Recognizing an exposed strand in a Mesorhizobium oxidoreductase

An exposed β-strand poses two chemical problems at once. Its backbone amides and carbonyls need hydrogen-bond partners when water is displaced, while its side chains, projecting to alternate faces, need neighbours of suitable shape and polarity. Such a strand, flanked by loops and helices bearing charged groups, formed the site on this target, an SDR family NAD(P)-dependent oxidoreductase from an unclassified Mesorhizobium. The binder was a 90-residue miniprotein. Nothing was measured in the laboratory: structures were computed, and each effect was judged from the predicted interface.

The target sequence, which may be only one domain of the enzyme: KAVETRSGGLDILINNAALFDLAPIVEISRASYDRLFCVNVAGTLFMLQAAARSMIARGKGGRIINMASQAGRRGEALVAVYCATKAAVISLTQSAGLDLIKHRINVNAIAPGVVDS

The starting binder: MKVLFNANIDGLDEEMFEQLLPVFKPILRMLAKEMEENGEKDMDLRVVIKTNNADKKTVEKLKSRMKKLAKKYGIKVEVEIKKEGDDDDN

Here is the predicted structure of the unmutated complex.
């Protein structure tokens, strides 16, 4: 619904759910896990769903871009849940792309350093 | 052309501010390329940042810097900071 607050619909949606917690494996809490998956995975999925529904209704196609990763090398050991959520986003993006191409909706995952000039 | 950039972050302080701008610039470059390839003269970019904690000084600095960066690419931007848990979502 938020994706339709502007009259005329939406041409491009960019999702950047970037919540993370620093914790070694043995200290990861259930609360942190639940929060990160709720925001990073479910949030991405249902924002994508809302945008796709809007774009299908308009019949003009569109583009959805999920930011997949920007984790630094030094932080990866302490951001296991974050990394897992980003892997889930990549998988959801691939499935959504295959499903939505028939509506002329392109769904991609990108990392900031890979968006080339 | 209408674009929504949706971000979820945990706290908007000086440290988070320094992490967001490097991500925002490549996105603007990509959008400028899209505008050129589609022959579009106008792009309305709405930036919605959902956060559970926002330092007011940092919010204003972020809005100002995002507007300045977007202007360099010819993109009109509106920046909105939403408090997490606000229920006129979803």
């Amino acid at each position: 619904k938020a994706v339709e607050t502007r009259s005329g619909g939406l041409d491009i949606l960019i999702n950047n759910a970037a919540l993370f917690d620093l914790a070694p494996i043995v200290e990861i809490s259930r609360a942190s896990y639940d929060r990160l998956f709720c925001v990073n995975v479910a949030g991405t999925l249902f924002m994508l769903q809302a945008a796709a529904r809007s774009m299908i209704a308009r019949g003009k196609g569109g583009r959805i871009i999920n930011m997949a990763s920007q984790a630094g090398r030094r932080g990866e050991a302490l951001v296991a849940v974050y990394c897992a959520t980003k892997a889930a986003v990549i998988s959801l993006t691939q499935s959504a792309g295959l499903d939505l191409i028939k509506h002329r909706i392109n769904v991609n995952a990108i990392a900031p350093g890979v968006v080339d000039s | 052309m209408k674009v929504l950039f949706n971000a979820n972050i945990d706290g908007l302080d000086e440290e988070m501010f320094e992490q967001l701008l490097p991500v925002f610039k490549p996105i603007l470059r990509m959008l400028a390329k899209e505008m050129e390839e589609n022959g579009e003269k106008d792009m309305d970019l709405r930036v919605v940042i959902k956060t559970n904690n926002a330092d007011k000084k940092t919010v204003e600095k972020l809005k100002s810097r995002m507007k300045k960066l977007a202007k360099k690419y010819g993109i009109k931007v509106e920046v909105e900071i939403k408090k997490e848990g606000d229920d006129d979502d979803n």

In the starting model, the binder's first strand ran alongside the target's, with Lys2, Leu4, Asn6 and Asn8 making backbone hydrogen bonds along the target from Asp11 to Ala18. The binder's first helix covered target Ile14, Ile65, Met67 and Pro112. Salt bridges joined binder Asp10 to target Arg35 and binder Glu34 to target Arg63. This binder was the first working design, the best so far, on which each trial was built and against which it was compared.

In trial 1, putting K2R/N52Q into the binder left predicted affinity about the same. In the first strand, Arg2 kept the backbone bonds to target Asp11 and Ile12, but left Gly8 and only touched Ser7, where lysine had made a hydrogen bond. Binder loop position 52 grazed target Arg35 with either amide. Neither mutation was kept.

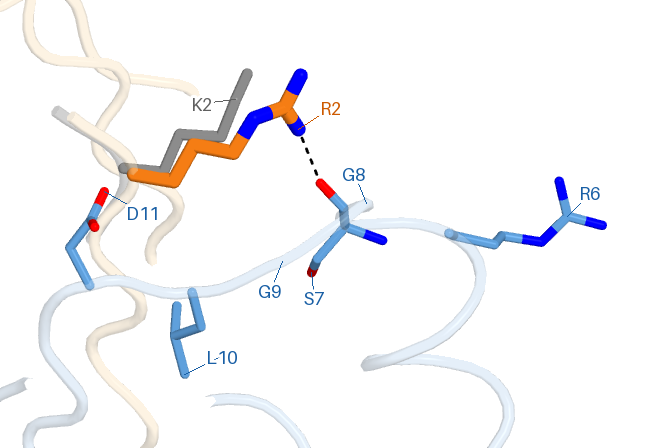
K2R near target Ser7, Gly8 and Asp11, with the old side chain in gray, the new one in orange and target residues in blue. In every panel, a dashed line is a polar contact in that particular model; the text follows the consensus of the predictions, so the two can differ.

In trial 2, the V3L form was predicted to perform far worse than the working design. Binder Val3 had rested against target Ile12, and the leucine variant could not be placed reliably, so its contacts offered no explanation. Valine's compact, β-branched side chain favours strands, and the longer leucine may have fitted poorly there. Valine stayed.

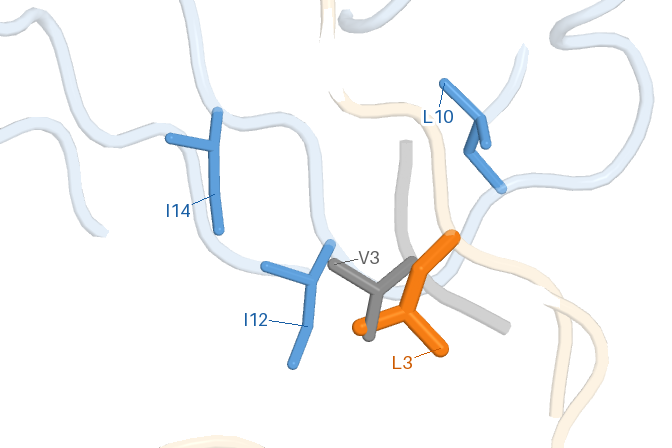
V3L with target Leu10, Ile12 and Ile14.

Once the binder acquired F5M/I9V in trial 3, the complex was expected to be about as stable as before. Binder Met5 covered target Ile14 as phenylalanine had, suggesting that an aromatic ring was dispensable. Position 9, at the strand's end, still only brushed target Leu19, and binder Glu34 added a contact with target Ile12. The working design was unchanged.

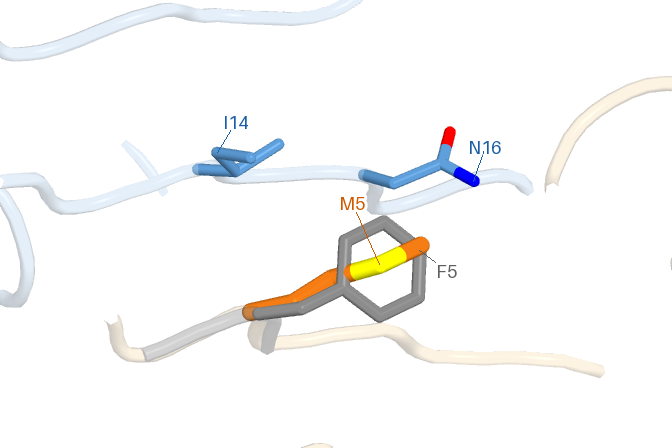
F5M beside target Ile14 and Asn16.

The computed binding call for M1L/D10N, trial 4, was no change. Binder Leu1 lay against target Asp11 as methionine had. In the binder's loop, Asn10 gave up the salt bridge to target Arg35 but escaped the like charge of Asp21, stayed against Leu19, and gained contact with Phe20 and a hydrogen bond to its backbone. Binder Asn6 and Asn8 also reached target Met47 and Leu19, respectively. Gains and losses may have cancelled, and the pair was set aside.

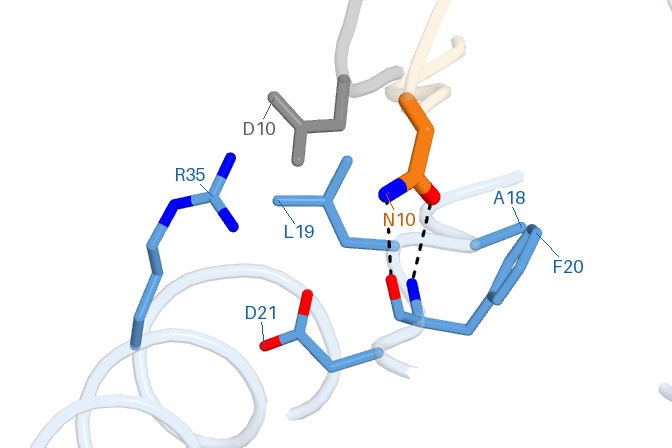
D10N among target Leu19, Phe20, Asp21 and Arg35.

When I9V/L31K entered the binder in trial 5, predicted affinity fell sharply. Binder Ile9 and the helix residue Leu31 had made only glancing contact with target Leu19 and Ile12, respectively, and the variant had no dependable bound arrangement. Since I9V had been tolerated in trial 3, suspicion fell on L31K, which may have put a charge into nonpolar surroundings, although it was not tested alone. Both were discarded.

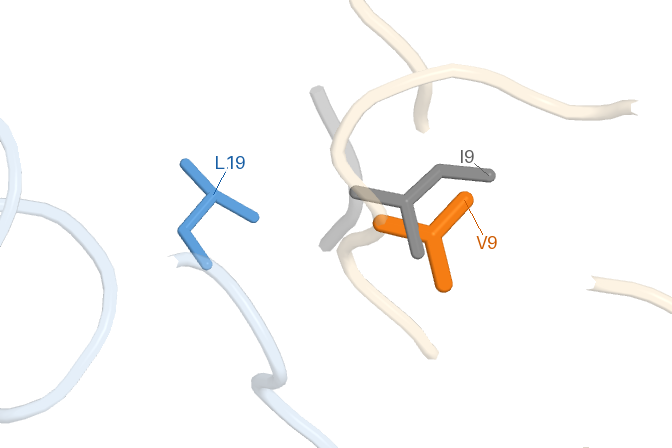
I9V next to target Leu19.

The N6L/E84Y form in trial 6 was modelled as on a par with the working design. Binder Leu6 preserved the backbone bonds to target Ile14 and Asn16, which require no particular side chain, and added a nonpolar contact with Met47. Binder loop position 84 went from skimming target Arg35 to skimming Leu19 and Val39. Neither mutation was carried forward.

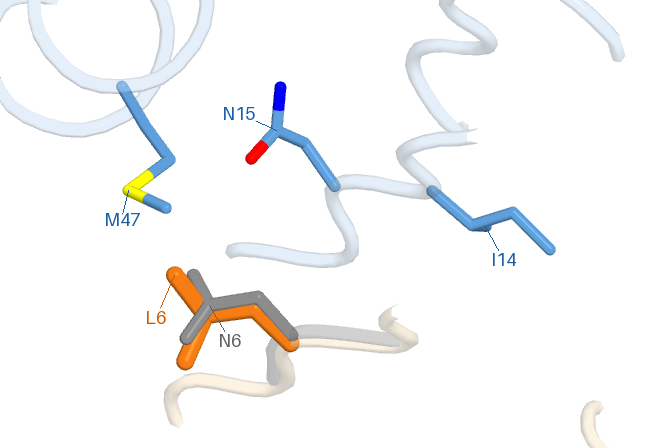
N6L with target Ile14, Asn15 and Met47.

With E34I in trial 7, the complex was predicted to be more stable. This binder helix position lost its salt bridge to target Arg63, and the isoleucine instead settled against both Arg63 and Ile12. Binder Asn6 also gained contact with target Met47. Plausibly, covering the target's isoleucine and the hydrocarbon part of its arginine was worth more than an ion pair competing with water. E34I joined the working design.

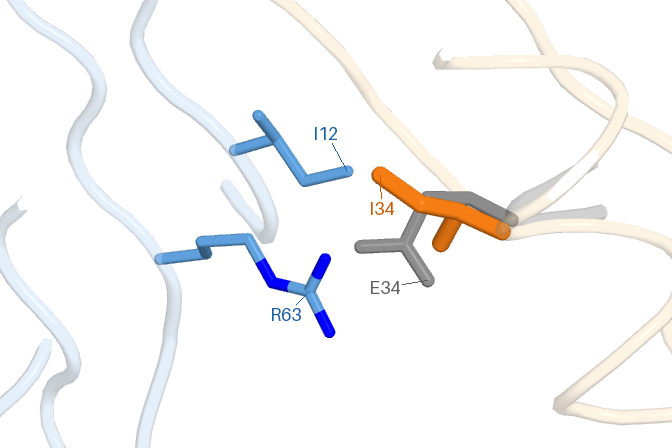
E34I beside target Ile12 and Arg63.

For K2Y/I9L in trial 8, the prediction was essentially no change in binding. Binder Tyr2 exchanged lysine's interactions with target Ser7 for contacts with Arg6, Gly9 and Leu10, leaving the strand pairing intact. Binder Leu4 lost touch with target Leu10, while Leu9 remained at the fringe of target Leu19. The mutations were not retained.

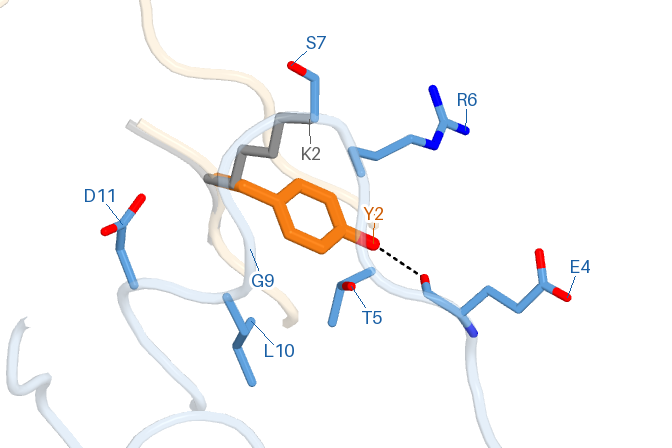
K2Y near target Arg6, Ser7, Gly9, Leu10 and Asp11.

Putting F5I/N6A into the binder in trial 9 lowered predicted affinity greatly. Binder Phe5 had by now reached both Ile14 and Asn16 of the target, whereas Ile5 met only Ile14. Ala6 kept its backbone bonds and its contact with target Met47. Elsewhere, binder Ile34 parted from target Arg63 and binder Lys2 gained target Gly9. These modest shifts did not readily explain so large a loss, and neither mutation could be singled out. Both were dropped.

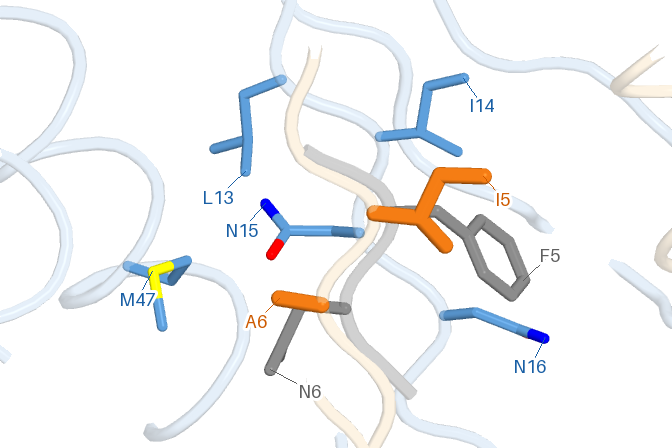
F5I/N6A with target Leu13, Ile14, Asn15, Asn16 and Met47.

In trial 10, the K2R form performed about as well in the calculation as the working design. Binder Arg2 maintained the hydrogen bonds to target Ser7, Asp11 and Ile12, as suited an exchange of one long cation for another. Its close packing with Ser7 lapsed, as did the contact between binder Asn6 and target Met47. The working design stayed as it was.

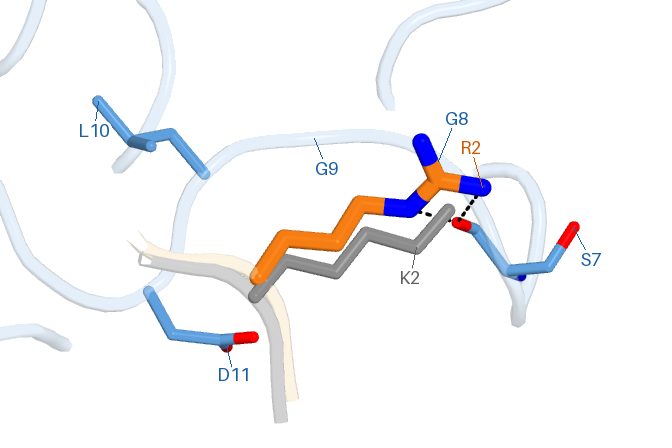
K2R alongside the target loop from Ser7 to Asp11.

Given M1K/N90Y in trial 11, the binder was expected to form a less stable complex. Binder Lys1 lay against target Asp11, as methionine had, without forming a salt bridge, and the terminal position 90 had no lasting target contact in either form. In the binder's helix, Leu31 lost target Ile14 and Ile34 lost target Ile12. This trial could not apportion the loss between the mutations, and neither was kept.

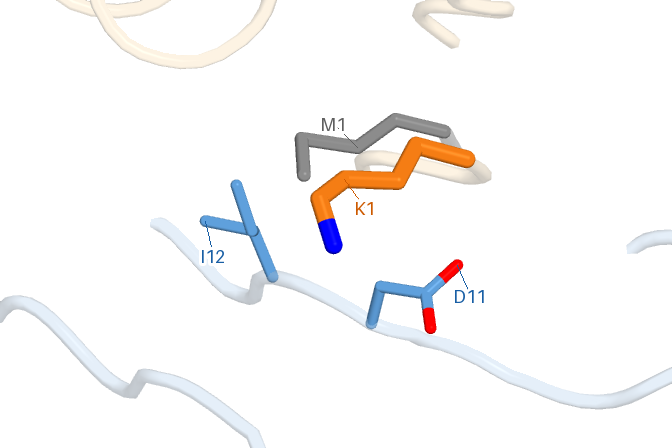
M1K beside target Asp11 and Ile12.

The predicted binding call for D10P in trial 12 was a loss. Binder Pro10 touched target Leu19 but had neither the salt bridge to Arg35 nor the repulsion from Asp21, and binder Lys2 lost its interactions with target Ser7. Asparagine had surrendered the same salt bridge without apparent cost in trial 4, so proline's restricted backbone or lack of hydrogen-bond donors seemed a likelier cause. Aspartate was retained.

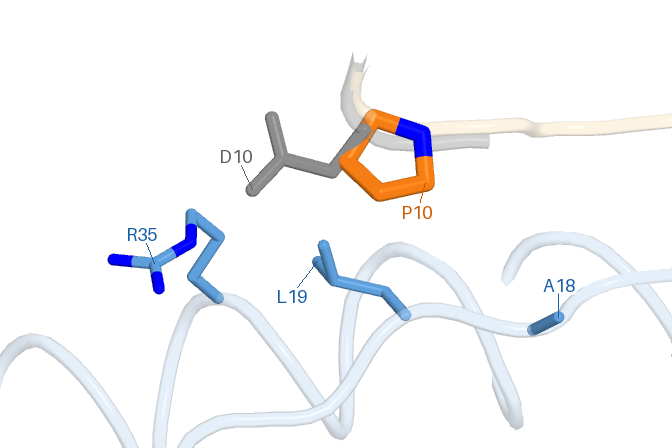
D10P with target Ala18, Leu19 and Arg35.

When L4N was introduced in trial 13, predicted affinity dropped steeply. Binder Leu4 had nestled against target Leu10 and Leu13. Asparagine kept the backbone bonds to target Ile12 and Ile14 and the contact with Leu10, but lost Leu13, while binder Asn6 lost target Met47. Strand pairing apparently could not compensate for placing a polar amide among leucines. The mutation was rejected.

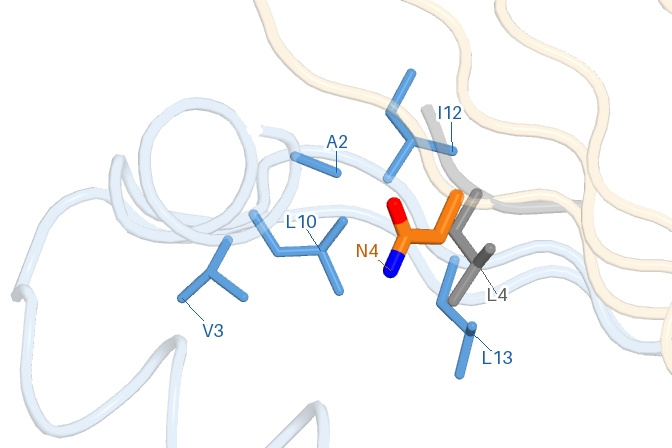
L4N among target Val3, Leu10, Ile12 and Leu13.

The M1K form in trial 14 was predicted to perform worse than the working design, showing that this mutation was harmful without N90Y. Contact with target Asp11 again persisted, but binder Lys2 lost target Ser7 and binder Leu31 lost target Ile14. Since leucine had been tolerated in trial 4, a nonpolar first residue may have helped seat this end of the binder, despite the nearby acid. Methionine remained.

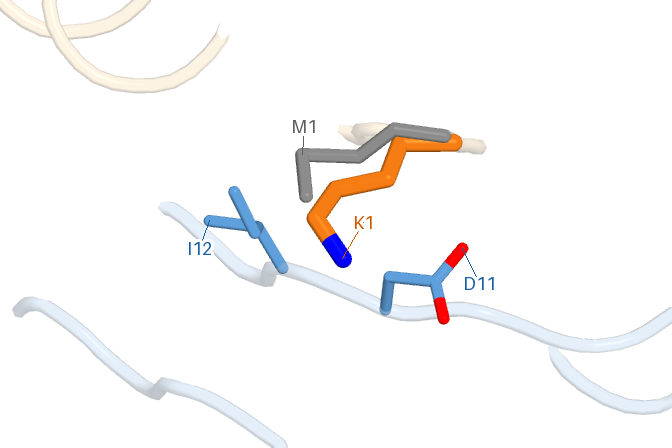
M1K with target Asp11 and Ile12.

With L4N/F5I in trial 15, the modelled complex was far less stable. Binder Leu4 and Phe5 had together covered target Leu10, Leu13, Ile14 and Asn16, and the variant's placement was too uncertain to assign new contacts. L4N alone had already caused a large loss, so the contribution of F5I remained unknown. The pair was discarded.

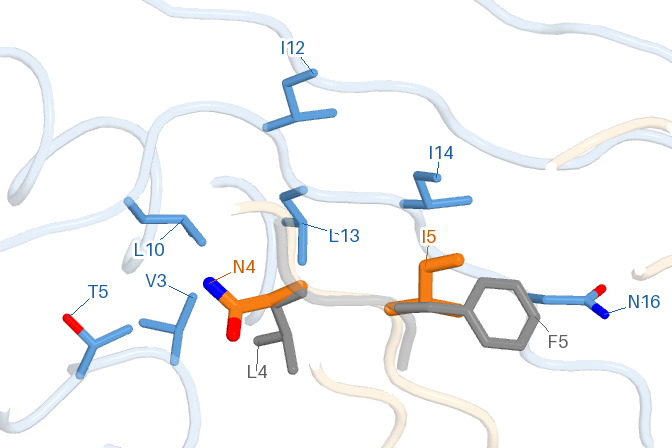
L4N/F5I overlaid on the working design's pose, with target Leu10, Leu13, Ile14 and Asn16.

The computed binding call for K2R/A7S in trial 16 was a gain. In the binder's strand, Ala7 had simply touched target Asn16, whereas Ser7 kept that contact and hydrogen-bonded to both its side chain and its backbone. Binder Arg2 moved from target Ser7 to Gly8, and binder Asn6 lost target Met47. Because K2R alone had been neutral in trial 10, the gain probably came from the small hydroxyl meeting a polar partner, though some cooperation with arginine was possible. Both mutations entered the working design.

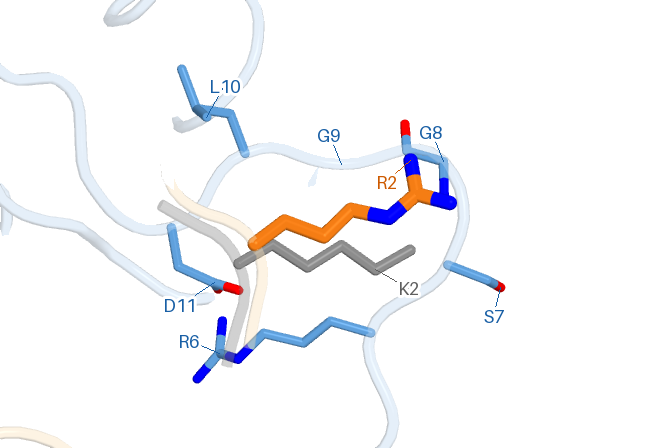
K2R near target Arg6, Ser7, Gly8 and Asp11.

Putting N8V into the binder in trial 17 left predicted affinity roughly level. Binder Val8 retained the backbone bond to target Asn16 and the contacts with Ala17 and Val39, adding a backbone bond to Ala18 and contact with Leu19. Binder Leu4 and Asn6 also reached target Arg6 and Met47, respectively. The extra contacts brought no evident benefit, and the mutation was not adopted.

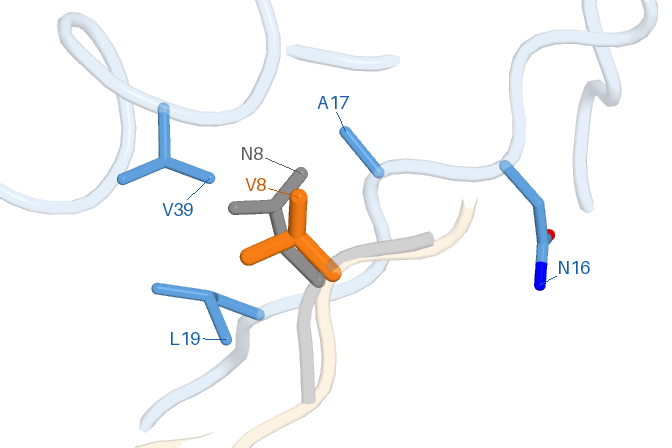
N8V among target Asn16, Ala17, Leu19 and Val39.

The best design overall carried K2R/A7S/E34I. It was predicted to bind far better than the starting binder, and its interface was modelled with confidence.

Its sequence: MRVLFNSNIDGLDEEMFEQLLPVFKPILRMLAKIMEENGEKDMDLRVVIKTNNADKKTVEKLKSRMKKLAKKYGIKVEVEIKKEGDDDDN

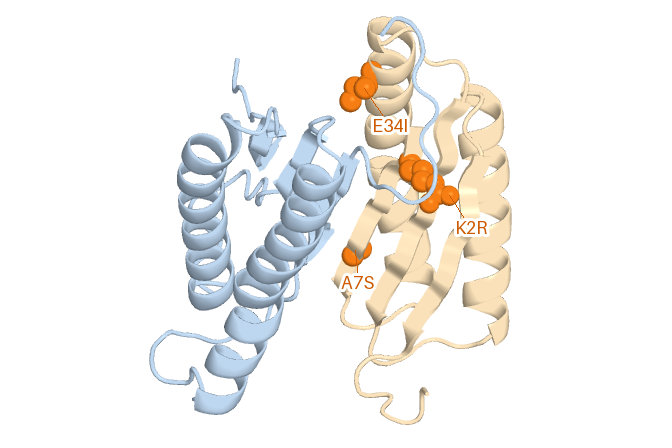
The whole final complex, with the target in pale blue, the binder in pale orange and the side chains changed by K2R/A7S/E34I as orange spheres.

For this target, the predictions favoured a binder strand paired through the backbone at positions 2, 4, 6 and 8, with side chains matched to their neighbours. The target's nonpolar stretch was best served by valine at binder position 3 against Ile12, leucine at 4 against Leu10 and Leu13, and phenylalanine or methionine at 5 against Ile14. Where the target turned polar at Asn16, a small hydrogen-bonding serine at binder position 7 was favoured. The binder's helix supplied a nonpolar cover through Ile27, Met30, Leu31 and Ile34, the last preferred to a salt-bridging glutamate. Binder positions 2, 8 and 9 accepted some variation, as did 6 with leucine and 10 with asparagine.

The predictions disfavoured lysine at binder position 1, leucine at 3, asparagine at 4, proline at 10, the F5I/N6A combination and probably lysine at 31. Added contacts alone did not ensure better predicted binding, which appeared to depend on keeping the nonpolar surfaces covered and giving target Asn16 a polar partner.